Designing a minibinder against ThiS

A phenylalanine sits in a loop of ThiS, a bacterial sulfur carrier protein, offering a binder a broad aromatic ring to lean on. Beside it lie strands bearing mostly small hydrophobic side chains, with charged residues around the margins. Every structure here is a prediction, and every outcome is deduced from such models rather than measured.

Target sequence: MVKIKLNGEKMTLIENISLYDLVRSNFSLKTSFAVALNGEFVSKSRHRSIIINSDDNIEVVSAHPGG

Starting binder: EEEEEEEFTEEEAEELVREFRREILEIARRYGVDIRNPEDRLEFGIWMARRFERRLRRNGRSVSPRVFRLLIRLIAELLAEEAQ

This is the structural model for those sequences.
Amino acid sequence: MVKIKLNGEKMTLIENISLYDLVRSNFSLKTSFAVALNGEFVSKSRHRSIIINSDDNIEVVSAHPGG
Amino acid sequence: EEEEEEEFTEEEAEELVREFRREILEIARRYGVDIRNPEDRLEFGIWMARRFERRLRRNGRSVSPRVFRLLIRLIAELLAEEAQ
């Protein structure tokens, strides 16, 4: 089990989950979005190759900011 | 904090992206953004616009959804021009 933050919320995952799977499982993203891992931008082409680790901080940002 | 924040304008957004052109391009290169790919440009634009918005808000400036989307467009266009 790994413990992470996603958009500021703590959650626990099974091991071996990719960034791609994490985002897809938690968001119905029909619009453009961006992902940052530990404060660094990560393009979609890299999402499948990145495995989530304990203490990772993931942010998903859409084109429509809250306000 | 004040009840009202000073709104960040479209003209200021255009100036901001122009002023930080080199920094934006350097950050895009550093993170391996494929500037020939429209989706990469848009994704980076969203992320970069959010960084600008956070800094502006810390400095007492509000950013409307319309101006936020303009920032995204301007940044993506900047990357597209660089790809030519």
């Amino acid at each position: 089990m790994v413990k992470i933050k996603l958009n500021g919320e703590k959650m626990t995952l099974i091991e071996n989950i990719s960034l791609y799977d994490l985002v897809r499982s938690n968001f119905s993203l029909k619009t453009s979005f961006a992902v940052a891992l530990n404060g660094e931008f990560v393009s979609k082409s890299r999402h499948r190759s990145i495995i989530i680790n304990s203490d990772d901080n993931i942010e998903v940002v859409s084109a429509h900011p809250g306000g | 904090e004040e009840e009202e924040e000073e709104e960040f304008t479209e003209e200021e957004a255009e100036e901001l992206v122009r002023e930080f052109r080199r920094e934006i391009l350097e950050i895009a290169r550093r993170y391996g953004v494929d500037i020939r790919n429209p989706e990469d440009r848009l994704e980076f634009g969203i992320w970069m616009a959010r960084r600008f918005e956070r800094r502006l808000r810390r400095n007492g400036r509000s950013v409307s959804p319309r101006v936020f989307r303009l920032l995204i467009r301007l940044i993506a266009e900047l990357l597209a021009e660089e790809a030519q």

The binder has 84 residues and three helices. Its Tyr31, Val33, Glu43, Phe44 and Trp47 gather around that ring, target Phe41, while its Ile46 lies across the strands. Each candidate is built from and compared with the parent, the best design so far. All substitutions are in the binder.

1. What does L42V+E43D+N59E do to helix 2? The candidate performs about level with the parent in silico and is not kept. Val42 gives up the leucine's contact with target Ser32. The shorter Asp43 loses its packing and backbone hydrogen bond with target Lys44, but retains the salt bridge to it and still meets target Phe41. Position 59 makes no lasting contact either way.

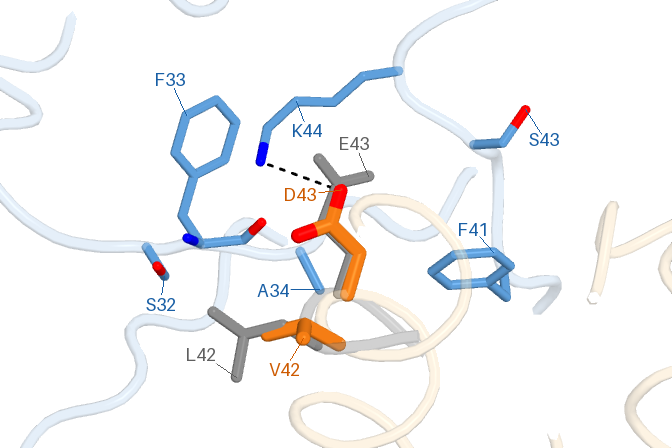
E43D and L42V near target Ser32, Phe41 and Lys44, with old side chains gray, new ones orange and target residues blue. In every panel, a dashed line is a polar contact in that particular model; the text follows the consensus of the predictions, so the two can differ.

2. How does I46L+R50E+R69I fare across helices 2 and 3? It underperforms badly in silico, with no reliable placement on the target. In the parent, Ile46 fits against target Ser32, Phe33, Ala34, Val61, Ser62 and Ala63, Arg50 rests on target Val61, and Arg69 hydrogen-bonds to target His64. Leucine's different branching may spoil the fit, and Glu50 brings negative charge near target Glu59.

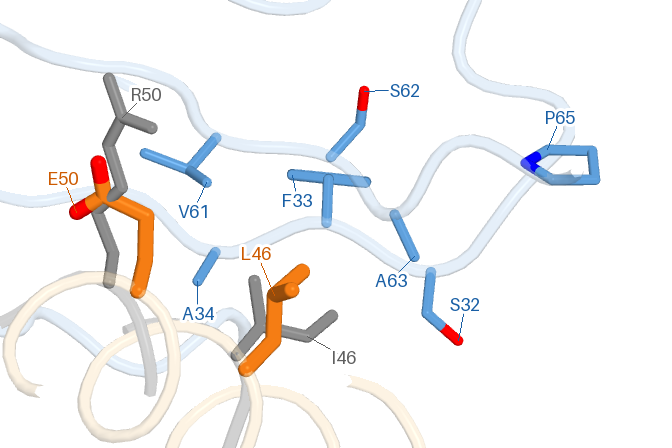
I46L and R50E beside target Phe33, Ala34, Val61 and Ala63.

3. What happens with Y31K+V33I+L42F? This candidate falls far below the parent in silico, and its position on ThiS is uncertain. Tyr31 in helix 1 had covered target Glu40 and Phe41, with loop residue Val33 also against the ring. Lysine lacks that flat aromatic surface, while the larger Ile33 and Phe42 may crowd target Phe41 and Ser32, respectively.

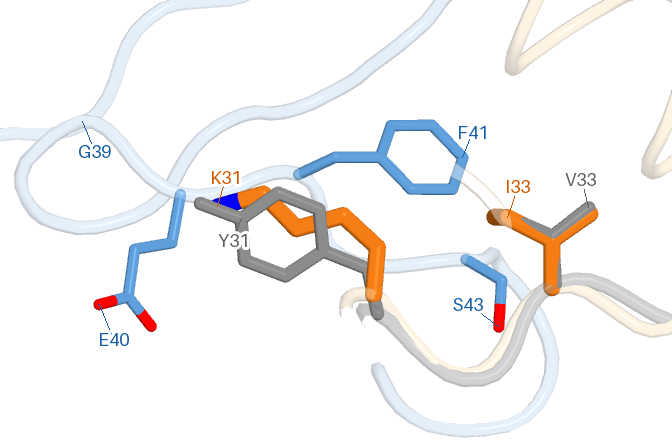
Y31K and V33I, overlaid on the parent's pose, near target Glu40 and Phe41.

4. What if helix 3 takes on leucines, as in P65L+R69L+I72L? The result underperforms by a wide margin in silico and has no dependable docking. The binder's Pro65 only grazed target His64 and Pro65, but Leu69 cannot reproduce arginine's side-chain hydrogen bond to that histidine. Leu72 also reshapes the surface that met target Ala63, so the cause is unresolved.

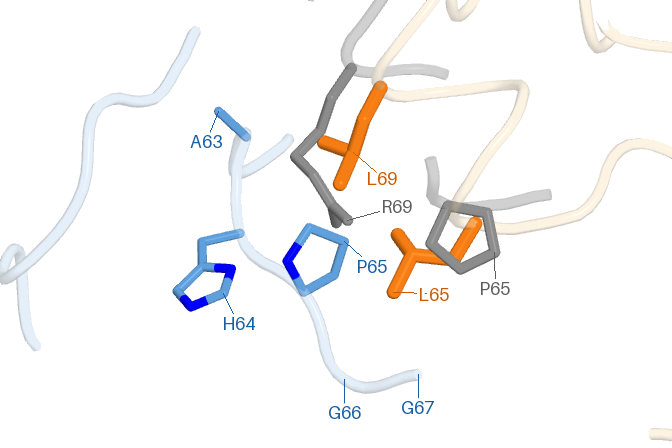
P65L and R69L near target Ala63, His64 and Pro65.

5. How does the binder respond to V33I+F44L+F68A? It plainly underperforms in silico, and the modelled arrangement cannot be trusted. Val33 and helix 2's Phe44 both touched target Phe41, while helix 3's Phe68 lay against target Ala63 and Pro65. Removing both aromatic rings probably leaves less hydrophobic surface to bury.

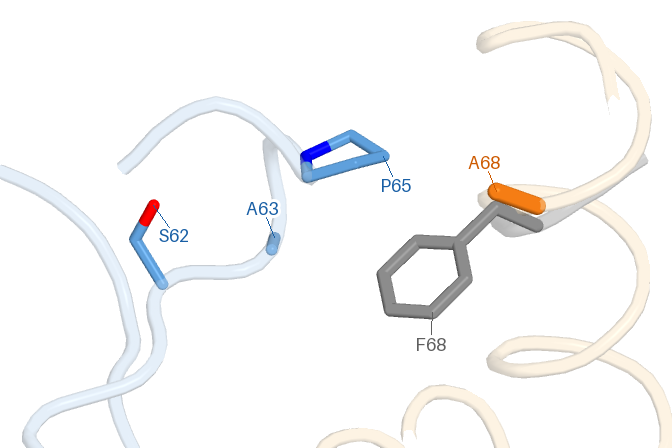
F68A facing target Ser62, Ala63 and Pro65.

6. Where does L42Q+I46F+R50F leave helix 2? The candidate trails the parent heavily in silico, without a credible pose. Ile46 had nestled among target Phe33, Ala34 and Val61, flanked by Leu42 on target Ser32 and Arg50 on target Val61. Rigid rings at 46 and 50 may be too bulky there, and Gln42 makes a hydrophobic contact polar.

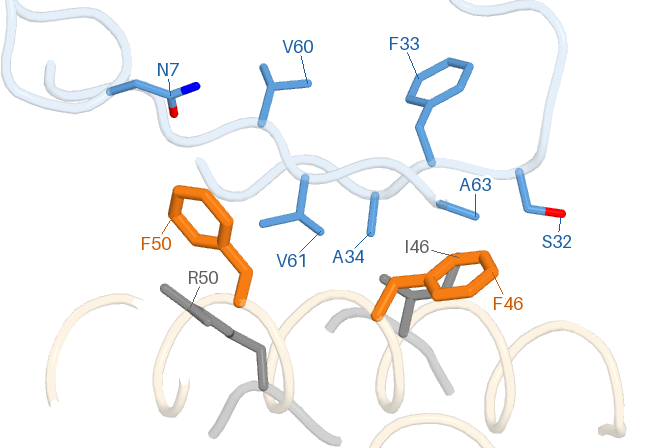
I46F and R50F over target Phe33, Ala34 and Val61.

7. What comes of R57Q+F68V+I72Y? It underperforms severely in silico, and no clear binding mode emerges. Arg57 in helix 2 had no persistent contact, whereas Phe68 and Ile72 shared target Ala63. Shrinking one and enlarging the other conserves hydrophobic bulk but probably puts it in an awkward place.

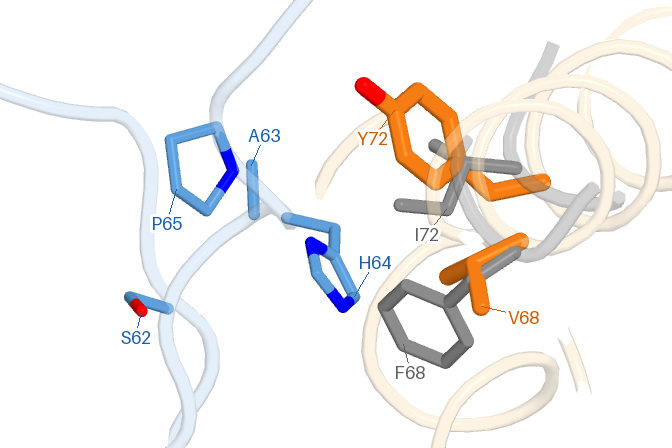
F68V and I72Y beside target Ala63, His64 and Pro65.

8. How does V33F+I46R+R54K compare? It lands far behind the parent in silico, with its placement in doubt. Arg46 puts a charge where isoleucine met the largely nonpolar strands, which is likely costly. The new Phe33 may also crowd target Phe41, although Lys54 could in principle preserve Arg54's salt bridge to target Glu59.

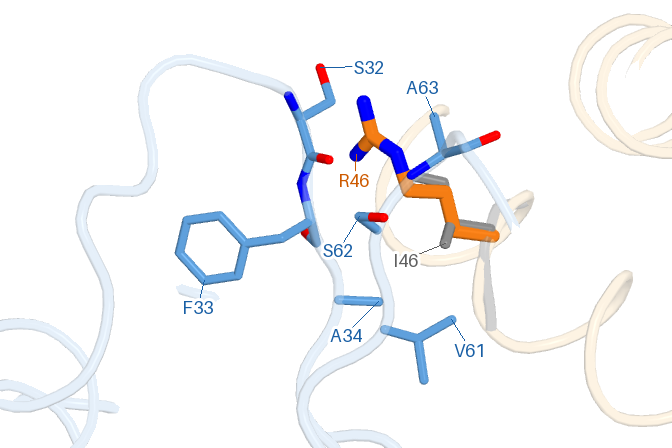
I46R, overlaid on the parent's pose, against target Ala34, Val61 and Ala63.

9. What is the effect of E43R+P65A+I72V? The candidate underperforms sharply in silico and finds no convincing pose. Glu43 had paired with target Lys44, so arginine plausibly turns attraction into repulsion. In helix 3, Val72 offers target Ala63 less surface, and Ala65 replaces a residue that hardly reached the target.

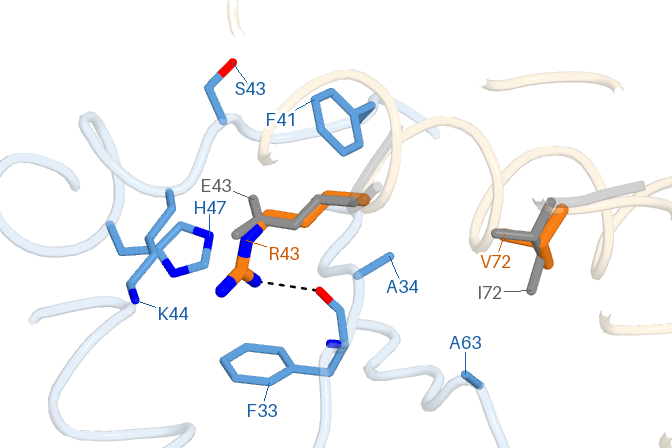
E43R and I72V near target Phe41, Lys44 and Ala63.

10. What about L42V+E43D+W47Y, all in helix 2? It greatly outperforms the parent in silico, and all three substitutions are carried forward. Trp47 had contacted only target Phe41. Tyr47 keeps that contact, adds target Ala36 and hydrogen-bonds to the backbone of target Gly39, presumably through its hydroxyl. Asp43 retains the salt bridge to target Lys44, Val42 merely brushes target Ser32, and Ile46 lets go of target Ser62. Since L42V and E43D, alongside N59E, made little difference in candidate 1, tyrosine is the likely source of the gain.

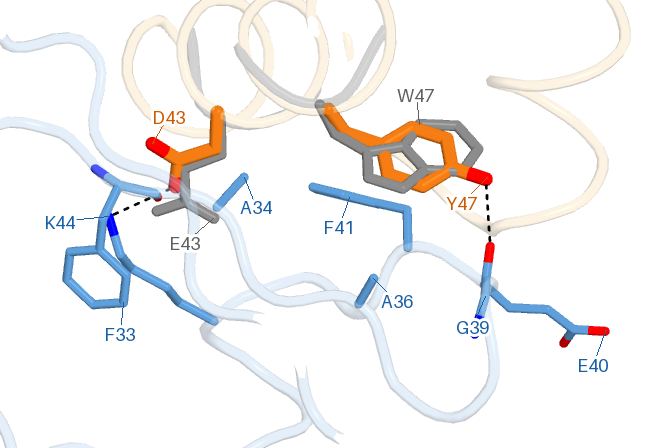
E43D and W47Y among target Ala36, Gly39, Phe41 and Lys44.

11. How does V33A+E39L+Y47K turn out? It underperforms the new parent drastically in silico, leaving the docking undefined. Lys47 gives up the ring and hydroxyl that suited target Ala36, Gly39 and Phe41. Ala33 offers that phenylalanine less surface, and Leu39 in helix 2 cannot form Glu39's salt bridge with target Lys44. Any of these could contribute.

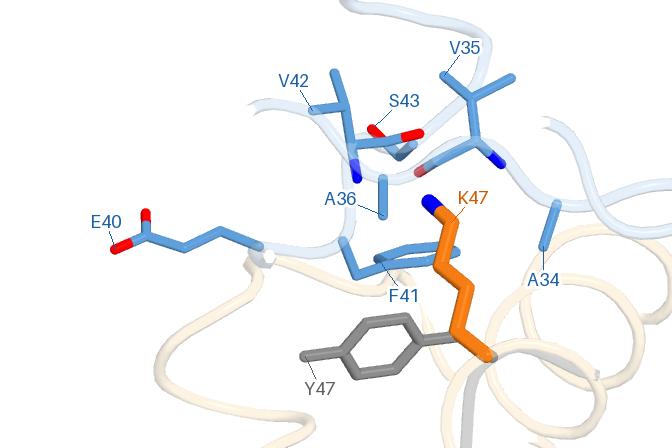
Y47K, overlaid on the parent's pose, near target Ala36, Glu40 and Phe41.

12. What follows from Y31F+D40P+F44R? A large drop in silico follows, with no trustworthy complex. Phe31 preserves the ring that faced target Glu40 and Phe41, but Arg44 swaps another of that phenylalanine's aromatic partners for a charge. Asp40 only skimmed target Ser43, yet proline there might disturb helix 2.

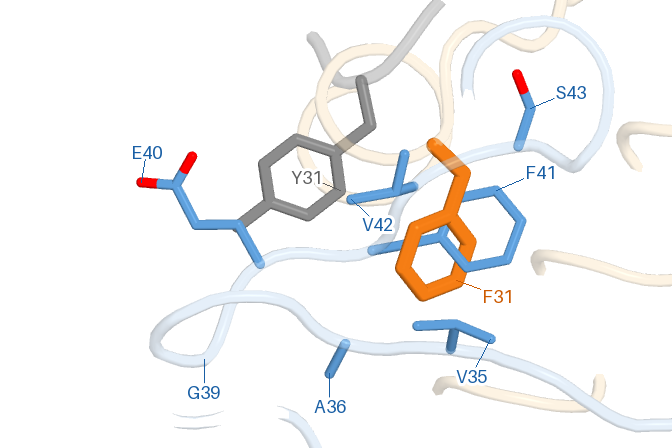
Y31F, overlaid on the parent's pose, beside target Glu40 and Phe41.

13. How does the interface take Y31W+D43T+R54D? The candidate clearly underperforms in silico, though it stays docked. Trp31 keeps tyrosine's partners, Thr43 adds target Phe33 and Ala34, and Ile46 regains target Ser62. However, the salt bridges from position 43 to target Lys44 and from position 54 to target Glu59 both vanish, suggesting that extra packing does not repay lost charge pairing.

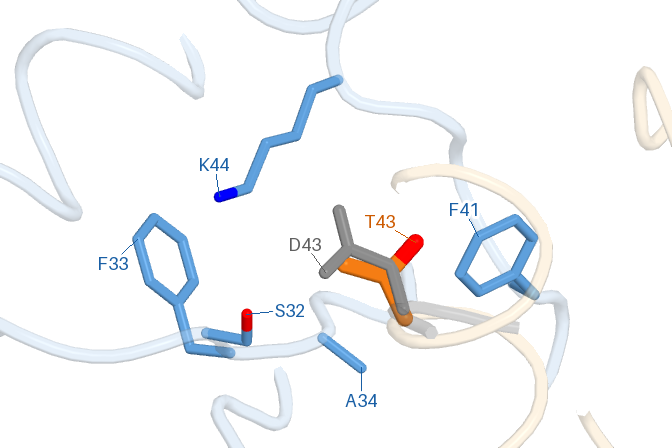
D43T near target Phe33, Ala34, Phe41 and Lys44.

14. What does I27L+R30K+R66A bring to helices 1 and 3? It outperforms the parent in silico and takes its place. None of the replaced residues held a lasting target contact, and among the new ones only Lys30 makes a glancing approach, to target Glu40. The contacts do not explain the gain.

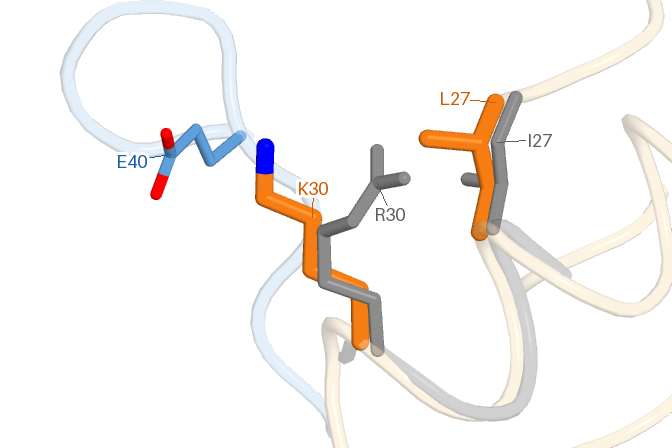
R30K and I27L with target Glu40.

15. Where does Y31K+I46L+R54Y stand? It underperforms markedly in silico, far below the parent and with no settled pose. Y31K and I46L each appeared in an earlier large loss, though never alone. They again remove a ring from target Phe41 and reshape the contact with the strands, while Tyr54 forfeits the salt bridge to target Glu59.

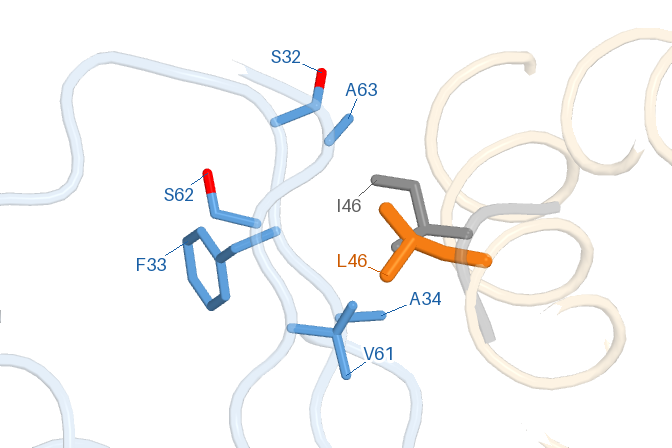
I46L against target Phe33, Ala34, Val61 and Ala63.

16. And how does E4G+N37D+I75V perform? This candidate outperforms the parent in silico and is carried forward. Positions 4 and 37 lie in loops and 75 in helix 3, and none holds on to the target before or after. An effect on the binder's own fold is possible, but the interface offers no explanation.

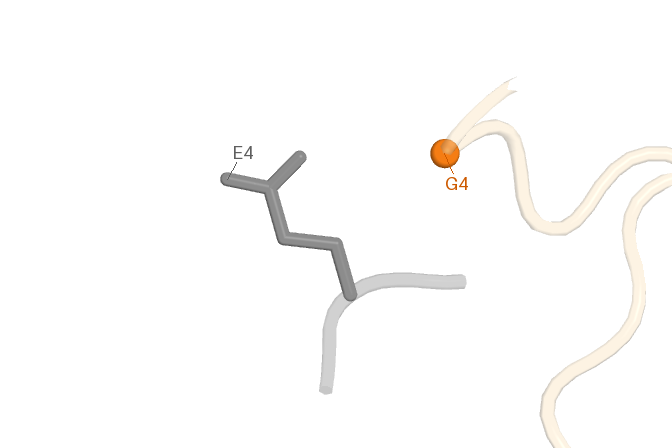
E4G, with the old binder overlaid on the new pose and no target residue close enough to draw.

17. What results from D40E+Y47Q+F68W? The candidate underperforms substantially in silico, a large loss despite remaining docked. Trp68 adds target Val61 and a hydrogen bond to the backbone of target Ala63, Asp43 now also leans on target Lys44, and Glu40, like the aspartate, makes only fleeting contacts. Gln47 still meets target Phe41 but loses target Ala36 and the hydrogen bond to target Gly39. Those are the interactions gained in candidate 10, making their loss the likeliest cause.

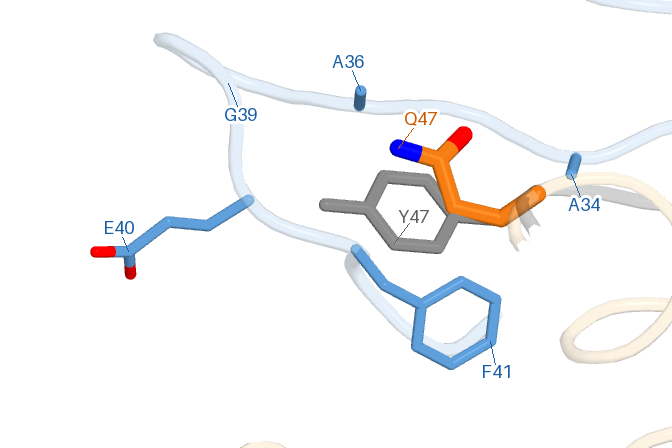
Y47Q near target Ala36, Gly39 and Phe41.

The best design overall is candidate 16, which far outperforms the starting binder in silico and has a confidently predicted interface. It carries E4G+I27L+R30K+N37D+L42V+E43D+W47Y+R66A+I75V.

Final sequence: EEEGEEEFTEEEAEELVREFRREILELARKYGVDIRDPEDRVDFGIYMARRFERRLRRNGRSVSPAVFRLLIRLVAELLAEEAQ

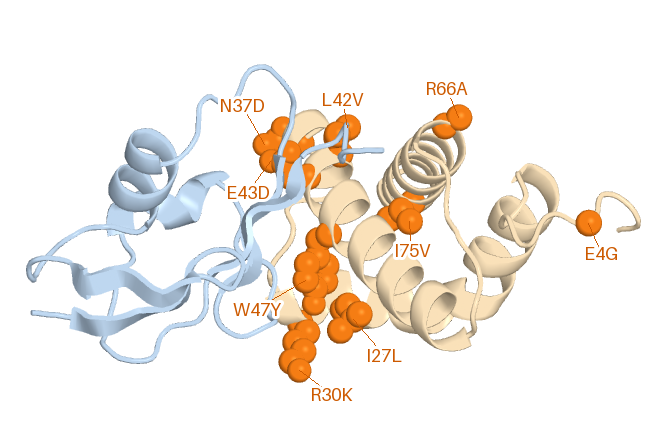
The final complex, with the target pale blue, the binder pale orange and side chains that differ from the start as orange spheres.

The predictions favor a binder that surrounds target Phe41 with aromatic and small hydrophobic side chains, here Tyr31, Val33, Phe44 and Tyr47. Tyrosine at 47 has the strongest support, since it also reaches target Ala36 and the backbone of target Gly39. The strands appear to suit a compact, branched Ile46, while the binder's Phe68 and Ile72 cover target Pro65 and Ala63, respectively.

At the margins, the models favor complementary charges: the binder's Glu39 and Asp43 for target Lys44, and its Arg50 and Arg54 for target Glu59. They discourage reversing or removing these charges, putting charged residues in the hydrophobic contacts, and enlarging or reshaping position 46. Because substitutions always came in groups, these preferences remain inferences about predicted binding.